# Designing a nanobody against ferrous iron transport protein A

The nanobody covers a patch of bacterial ferrous iron transport protein A made of short strands and neighboring loops, including the segments near both ends of the chain. The surface mixes valines and isoleucine with polar and charged side chains.

Target sequence: MDRISIIDLKKGEQAVIVSHHGGRVFERRMSSLGLRPNAVIKKISSQLFRGPVTVQVGNSQVALGHGMARRIYVERIGNE

Starting nanobody: QVQLVETGGGLVQPGGSLKLSCAASGSTVIFLNMGWYRQAPGKQRELVATMFRHGYTISEDSVKGRFTISRDNAKNTVYLQMNSLKPEDTAVYYCNALGRIRNVEKYWGQGTQVTVSS

The two are predicted to dock like this:
């Protein structure tokens, strides 16, 4: 099984969002940022000491706090 | 060029069933997943279900137990069996696929109307 949280993605790695581990308010908040199930993301950067994680979704970059990022699960897209 | 063609939409009474099909053509693309979105009048397009090539599925909670997604990988075709249809399932249903040529991209069909009315 290749499901991991955004925290565990490596810089530059792409993935598909499969689930959120949060309530309806969290899901609405993530959806407003384009972070819905089946969205394609790319991890752009992460900061040391559990800092924000930046992902690309479409043509936008979204910074997520560590607590939010750890609640989003993805399926990795392997490099061919 | 990738082309997705949906079939199987139509008018059905509440409680009825329909099976949607979507075939992909003109492609050497490896599809990561294939599935279905729907858009009701005045609403945003939303994911209904998608299936990864390894068999893992994502589906909307409101359709779990009623809709079943399946794939024929040899034919590059995805199906949606819709049972126990309700008026709120009325929408245009769009085939969707995620594929990689150079980048991961979304591919869309033209849509097929599903109408559930008494």
């Amino acid at each position: 099984m290749d499901r991991i949280s955004i925290i565990d993605l490596k810089k530059g790695e792409q993935a598909v969002i499969v689930s959120h581990h949060g309530g309806r308010v969290f899901e609405r908040r993530m959806s407003s940022l384009g972070l819905r199930p089946n969205a394609v993301i790319k991890k752009i950067s992460s900061q040391l000491f559990r800092g924000p994680v930046t992902v690309q979704v479409g043509n936008s970059q979204v910074a997520l706090g560590h607590g939010m990022a750890r609640r989003i699960y993805v399926e990795r897209i392997g490099n061919e | 060029q990738v082309q997705l063609v949906e079939t199987g939409g139509g008018l059905v009474q509440p409680g009825g069933s329909l099976k949607l099909s979507c075939a992909a053509s003109g492609s050497t693309v490896i599809f990561l997943n294939m599935g279905w979105y729907r858009q009701a009048p005045g609403k945003q397009r939303e994911l209904v279900a998608t299936m990864f090539r390894h068999g893992y599925t994502i589906s909307e909670d409101s359709v779990k137990g009623r809709f079943t997604i399946s794939r024929d990988n040899a034919k590059n075709t995805v199906y949606l069996q819709m049972n126990s249809l309700k008026p709120e399932d009325t929408a245009v249903y769009y085939c969707n696929a995620l594929g990689r040529i150079r980048n991961v991209e979304k591919y869309w069909g033209q849509g097929t109307q599903v109408t559930v009315s008494s």

All structures here are computed, and each verdict rests on a predicted score for the interface, with no affinity measured. Residues are numbered sequentially along each chain, without an antibody numbering scheme.

At the start, binder F52, Y56 and I58 in CDR2 sit around target V18. Binder N33, Y37 and N96 hydrogen-bond to target N38, while CDR3 reaches target V40 and the C-terminal loop. Each step is compared with the running best.

## Step 1: Y56W and R100I

Y56W in CDR2 with R100I in CDR3 is inferior by the score. Tryptophan keeps the tyrosine's contacts with target R3 and V18 and adds M1. Isoleucine, however, only grazes target I77, losing the arginine's hydrogen bonds to Q14 and the G78 backbone. That loss may be the cost, but the two substitutions are not separated.

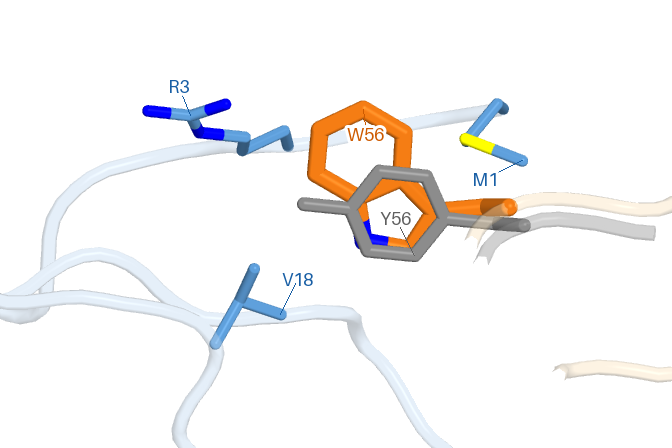
Y56W beside target M1, R3 and V18, with the old side chain in gray, the new one in orange and target residues in blue. Dashes in these pictures mark polar contacts in a single prediction; the text counts only contacts that most of the models share.

## Step 2: F52L and R100Y

Combining F52L with R100Y sends computed binding sharply down. The phenylalanine lay against target V16, V18 and E75, and the arginine bonded to Q14 and G78. The variant has no reliable docked position, so its contacts cannot be read.

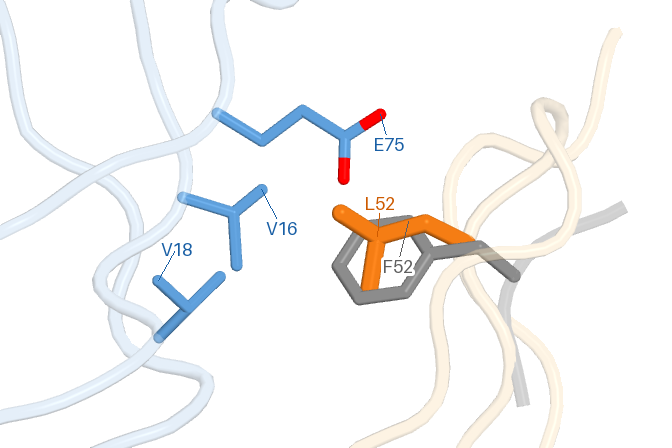
F52L with target V16, V18 and E75.

## Step 3: H54S

H54S, in CDR2, is favored by the calculation and joins the running best. Neither histidine nor serine touches the target consistently, so local contacts do not explain the gain. Elsewhere, binder K106 picks up a hydrogen bond to the backbone of target N38.

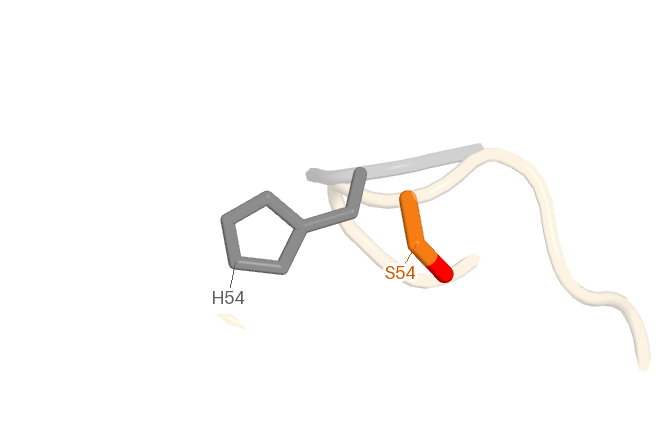
H54S, with no target residue near enough to be drawn.

## Step 4: R100L

R100L on its own scores far below the running best. The arginine donated a hydrogen bond to the backbone of target G78, whereas leucine finds no stable partner. Binder S54 gains a bond to target E75 and binder L98 meets V16, but framework L47 loses P37. The exposed target loop seems to suit a long, positively charged donor better than a hydrocarbon.

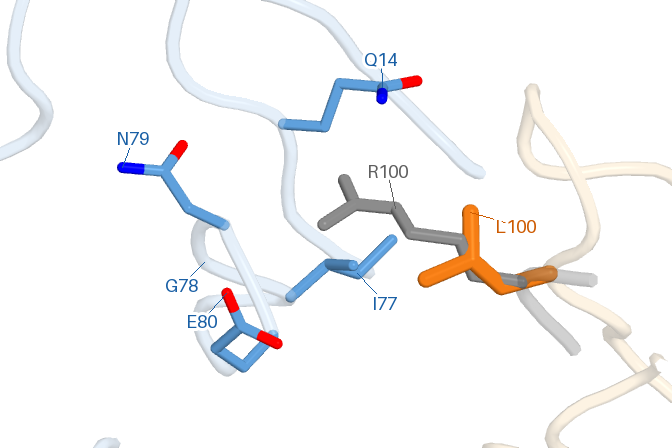
R100L with target Q14 and the I77 to E80 loop.

## Step 5: F52W and I58T

The CDR2 pair F52W and I58T is strongly disfavored by the calculation. Both original residues rested on target V18, and the variant cannot be placed with confidence. A larger ring might crowd the site, and threonine offers less nonpolar surface, so either could be responsible.

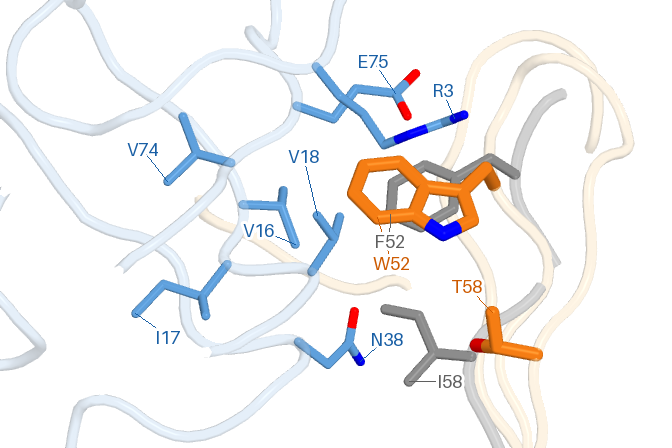
F52W and I58T laid onto the earlier design's pose, near target V16, V18, N38 and E75.

## Step 6: R100K

With R100K, the score is essentially unchanged, and the running best keeps its arginine. Lysine trades the bond to target G78 for glancing contact with I77, G78 and N79. Since leucine was costly here, a flexible, positive side chain may matter more than that particular bond.

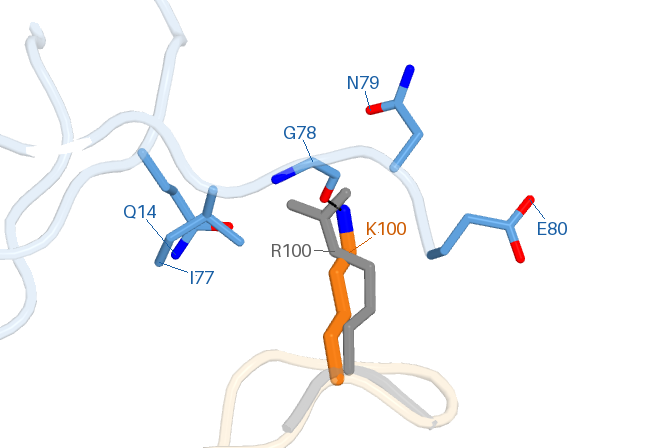
R100K with target Q14 and the I77 to E80 loop.

## Step 7: N96Y and R100Y

Introducing N96Y and R100Y in CDR3 is expected to reduce affinity greatly. Y96 leans on target N38 where the asparagine hydrogen-bonded to it, and Y100 brushes I77 instead of bonding to G78. Binder K106 also loses its bond to the N38 backbone. The added aromatic surface apparently cannot replace these polar contacts.

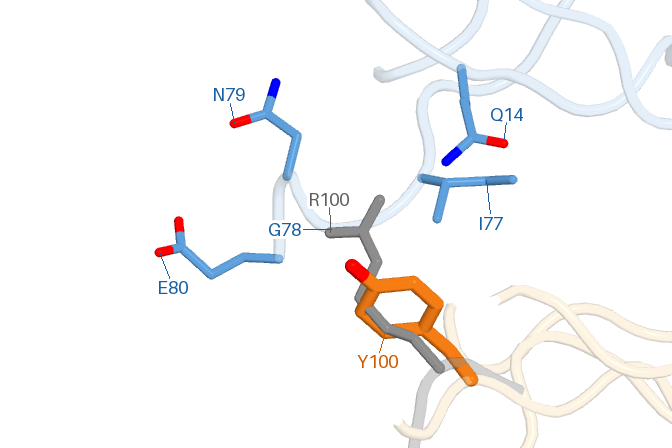
R100Y with target Q14 and the I77 to E80 loop.

## Step 8: F52L

Taken alone, F52L scores below the running best. Leucine still touches target E75 but no longer reaches V16 or V18. Binder T50 gains contact with target N38 and binder S54 bonds to E75, while binder K106 lets go of the N38 backbone. Being hydrophobic seems insufficient here, probably because it takes the broad phenyl ring to span both valines.

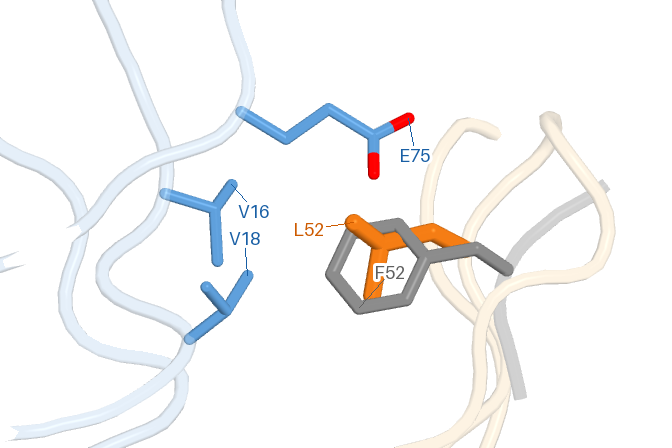
F52L with target V16, V18 and E75.

## Step 9: N33D and Y56D

Computed binding falls steeply with N33D in CDR1 and Y56D in CDR2. The asparagine bonded to target N38, and the tyrosine covered R3 and V18. No dependable pose emerges. Aspartate cannot donate a side-chain hydrogen bond, and at position 56 it might be repelled by target E75, but both explanations are conjecture.

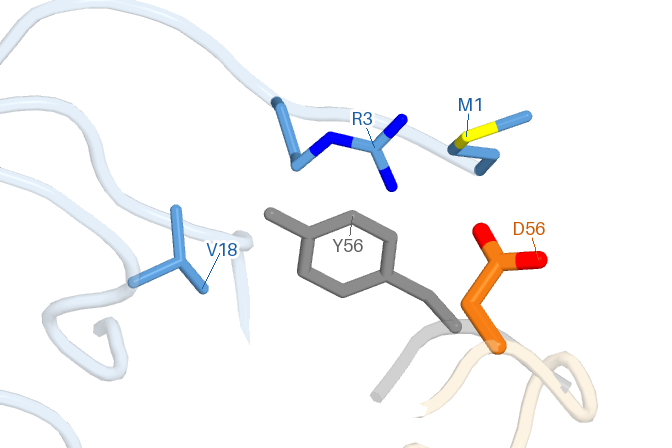
Y56D laid onto the earlier design's pose, with target M1, R3 and V18.

## Step 10: F52Y

F52Y is far inferior by the score. Adding just a hydroxyl to the ring that covered target V16, V18 and E75 leaves the binding mode uncertain. The site may have neither room nor a partner for a polar tip.

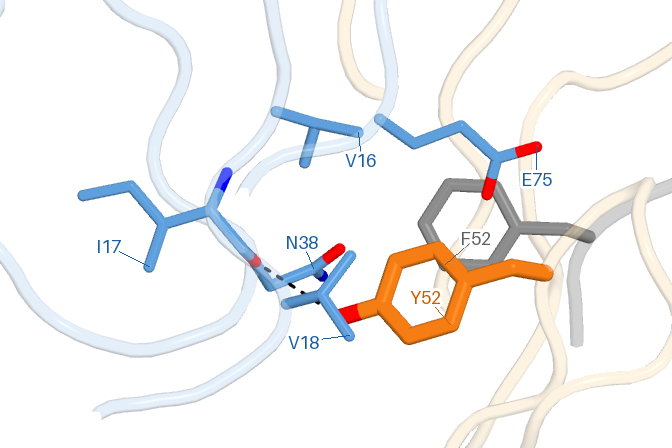
F52Y among target V16, I17, V18, N38 and E75.

## Step 11: N96S and L98W

Together, N96S and L98W in CDR3 are heavily disfavored by the calculation. Previously, N96 bonded to target N38 and L98 sat against V40. The variant does not dock convincingly, so it is unclear whether the shorter polar residue or the bulky ring is to blame.

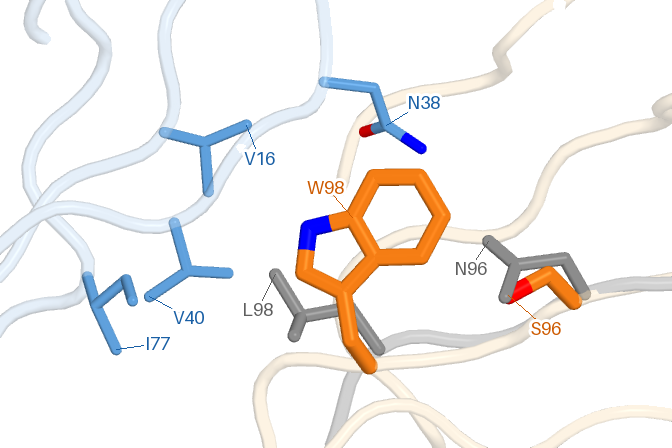
L98W and N96S laid onto the earlier design's pose, with target V16, N38, V40 and I77.

## Step 12: L98F

L98F alone is predicted to reduce affinity substantially. The leucine's contact with target V40 gives way to a complex with no trustworthy arrangement. This suggests that the space suits a compact aliphatic side chain better than a rigid ring, which would also fit the tryptophan result.

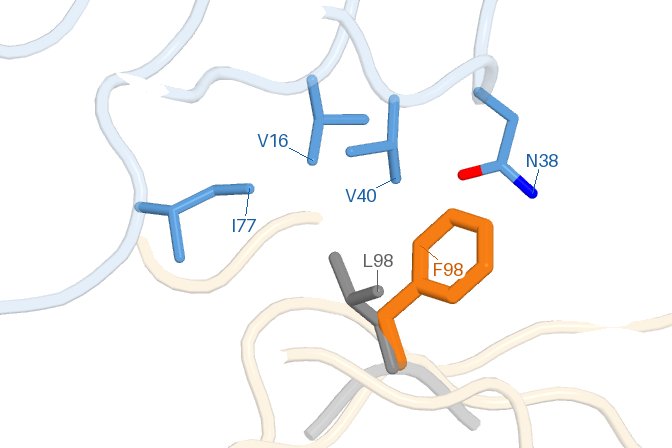
L98F with target V16, N38, V40 and I77.

## Step 13: F52H and K106Y

F52H paired with K106Y in CDR3 scores far below the running best. Like the lysine, Y106 bonds to the backbone of target N38, and it adds both packing and a backbone bond at V40. Binder T50 and I58 also gain contact with target N38 and P37, respectively. Yet H52 keeps only target E75. Uncovering V16 and V18 plausibly outweighs the additions, though neither substitution is isolated.

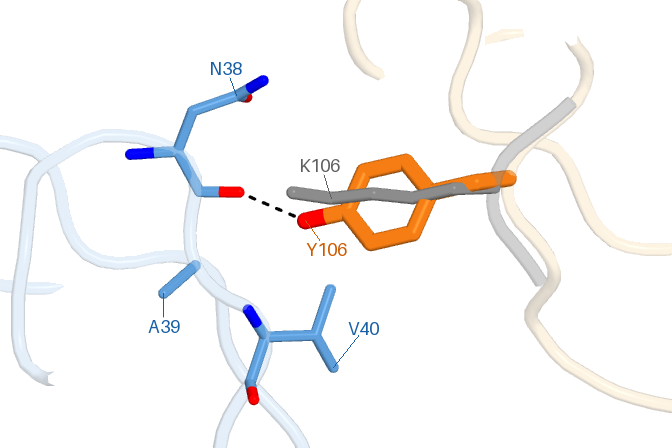
K106Y with target N38, A39 and V40.

## Step 14: L32I and Y56R

L32I in CDR1 with Y56R is superior by the score, and both enter the running best. Isoleucine preserves the leucine's contact with target I77. Arginine gives up the tyrosine's packing on target R3, stays on V18 and forms a salt bridge with E75, to which binder S54 now bonds too. A long stem over a valine and a charged tip beside a glutamate make chemical sense, although L32I may share the credit.

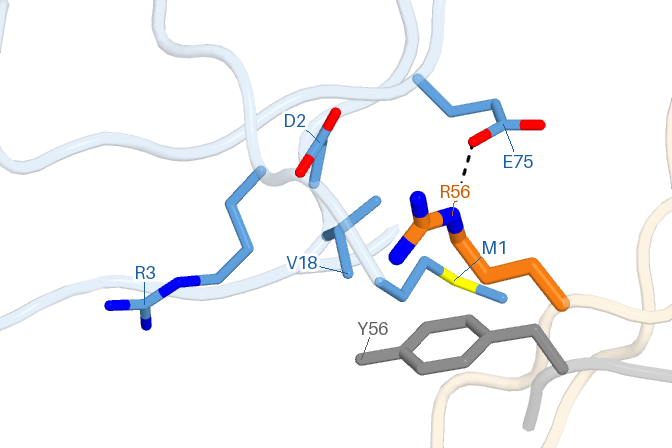
Y56R with target M1, D2, R3, V18 and E75.

## Step 15: F52L and R100L

On this new background, F52L plus R100L drives computed binding far down. L52 loses target V16 and retains only E75, while L100 skims I77 and G78 in place of the arginine's bond to Q14. Binder L98 and V104 lose target V40 and I77, respectively. Binder T50 gains N38, but binder R56 approaches the like-charged target R3. Each substitution was also unfavorable alone.

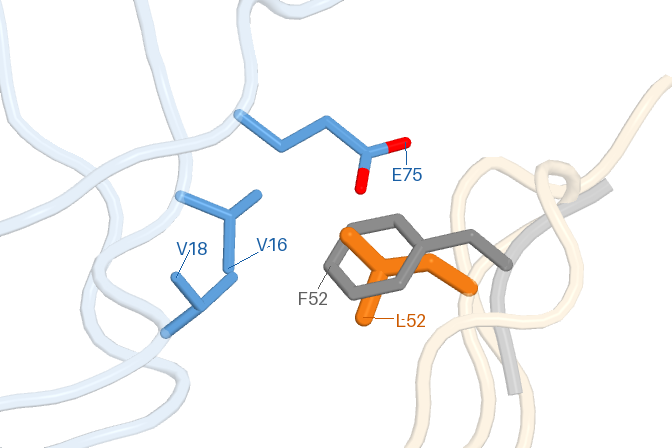
F52L with target V16, V18 and E75.

## Step 16: N33T and R100K

N33T with R100K is expected to enhance affinity, and both are carried forward. Threonine keeps the asparagine's hydrogen bond to target N38 and adds packing on V16. Lysine bonds to the backbone of target G78, where the arginine had been engaging Q14.

Binder I32 now reaches target V16 and binder F52 reaches I17, although binder V104 leaves V40 and binder R56 sits near the positive R3. Threonine, with its hydroxyl and methyl, looks well suited to this polar and nonpolar boundary. Still, R100K was neutral only on an earlier background, so the gain cannot be assigned to N33T alone.

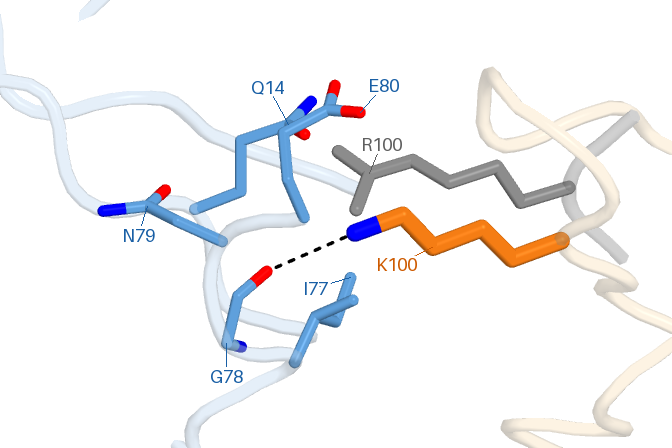
R100K with target Q14 and the I77 to E80 loop.

## Step 17: T33Y and T50Y

T33Y with T50Y in CDR2 is markedly inferior by the score. Both threonines touched target N38, and T33 also met V16. The variant has no well-defined pose, perhaps because the rings overcrowd this close-fitting region.

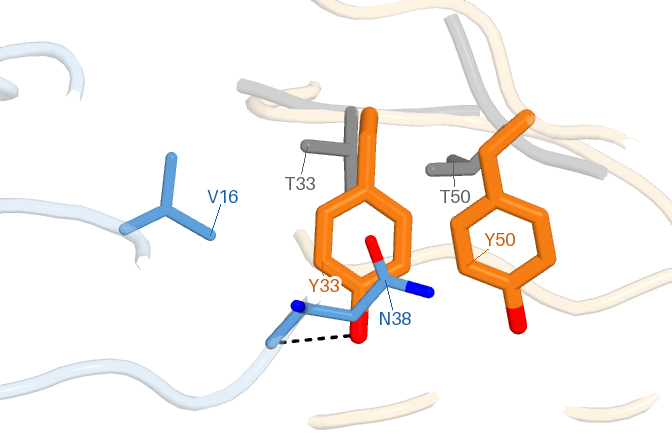
T33Y and T50Y with target V16 and N38.

## The best design and what this target wants

The best overall is the design from step 16, carrying L32I, N33T, H54S, Y56R and R100K. It scores far above the start and has a confidently predicted interface.

Final nanobody: QVQLVETGGGLVQPGGSLKLSCAASGSTVIFITMGWYRQAPGKQRELVATMFRSGRTISEDSVKGRFTISRDNAKNTVYLQMNSLKPEDTAVYYCNALGKIRNVEKYWGQGTQVTVSS

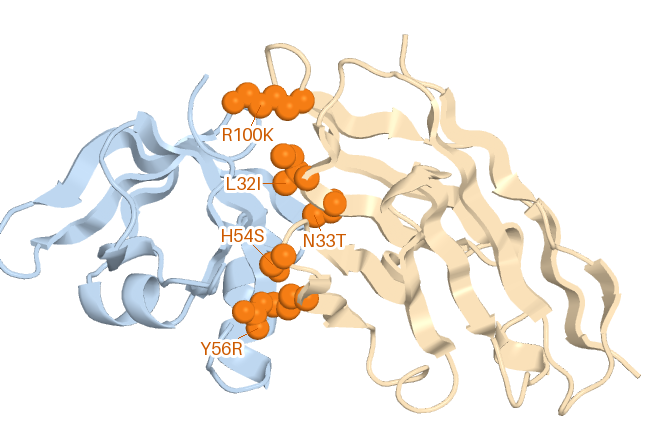
The final complex, with the target in pale blue, the binder in pale orange and the side chains that differ from the start as orange spheres.

The predictions favor phenylalanine at binder position 52, covering target V16, I17, V18 and E75. Leucine and tyrosine each score worse alone, and tryptophan and histidine appear only in disfavored pairs. Compact aliphatic residues supply the surrounding packing: binder I32 on target V16 and I77, L98 on V40, V104 on I77, and L47 and I58 on P37.

Around target N38, the calculations favor retaining the hydrogen bonds from binder T33, Y37 and N96, with a small T50 alongside. At the edges, the preferred design meets target E75 with binder S54 and R56, despite the nearby target R3. Binder position 100 does best with lysine or arginine facing the C-terminal loop.

The predictions argue against hydrophobic residues at binder position 100 and an aromatic ring at 98. Evidence from paired substitutions also advises caution with tyrosine at 33, 50 or 96 and aspartate at 33 or 56.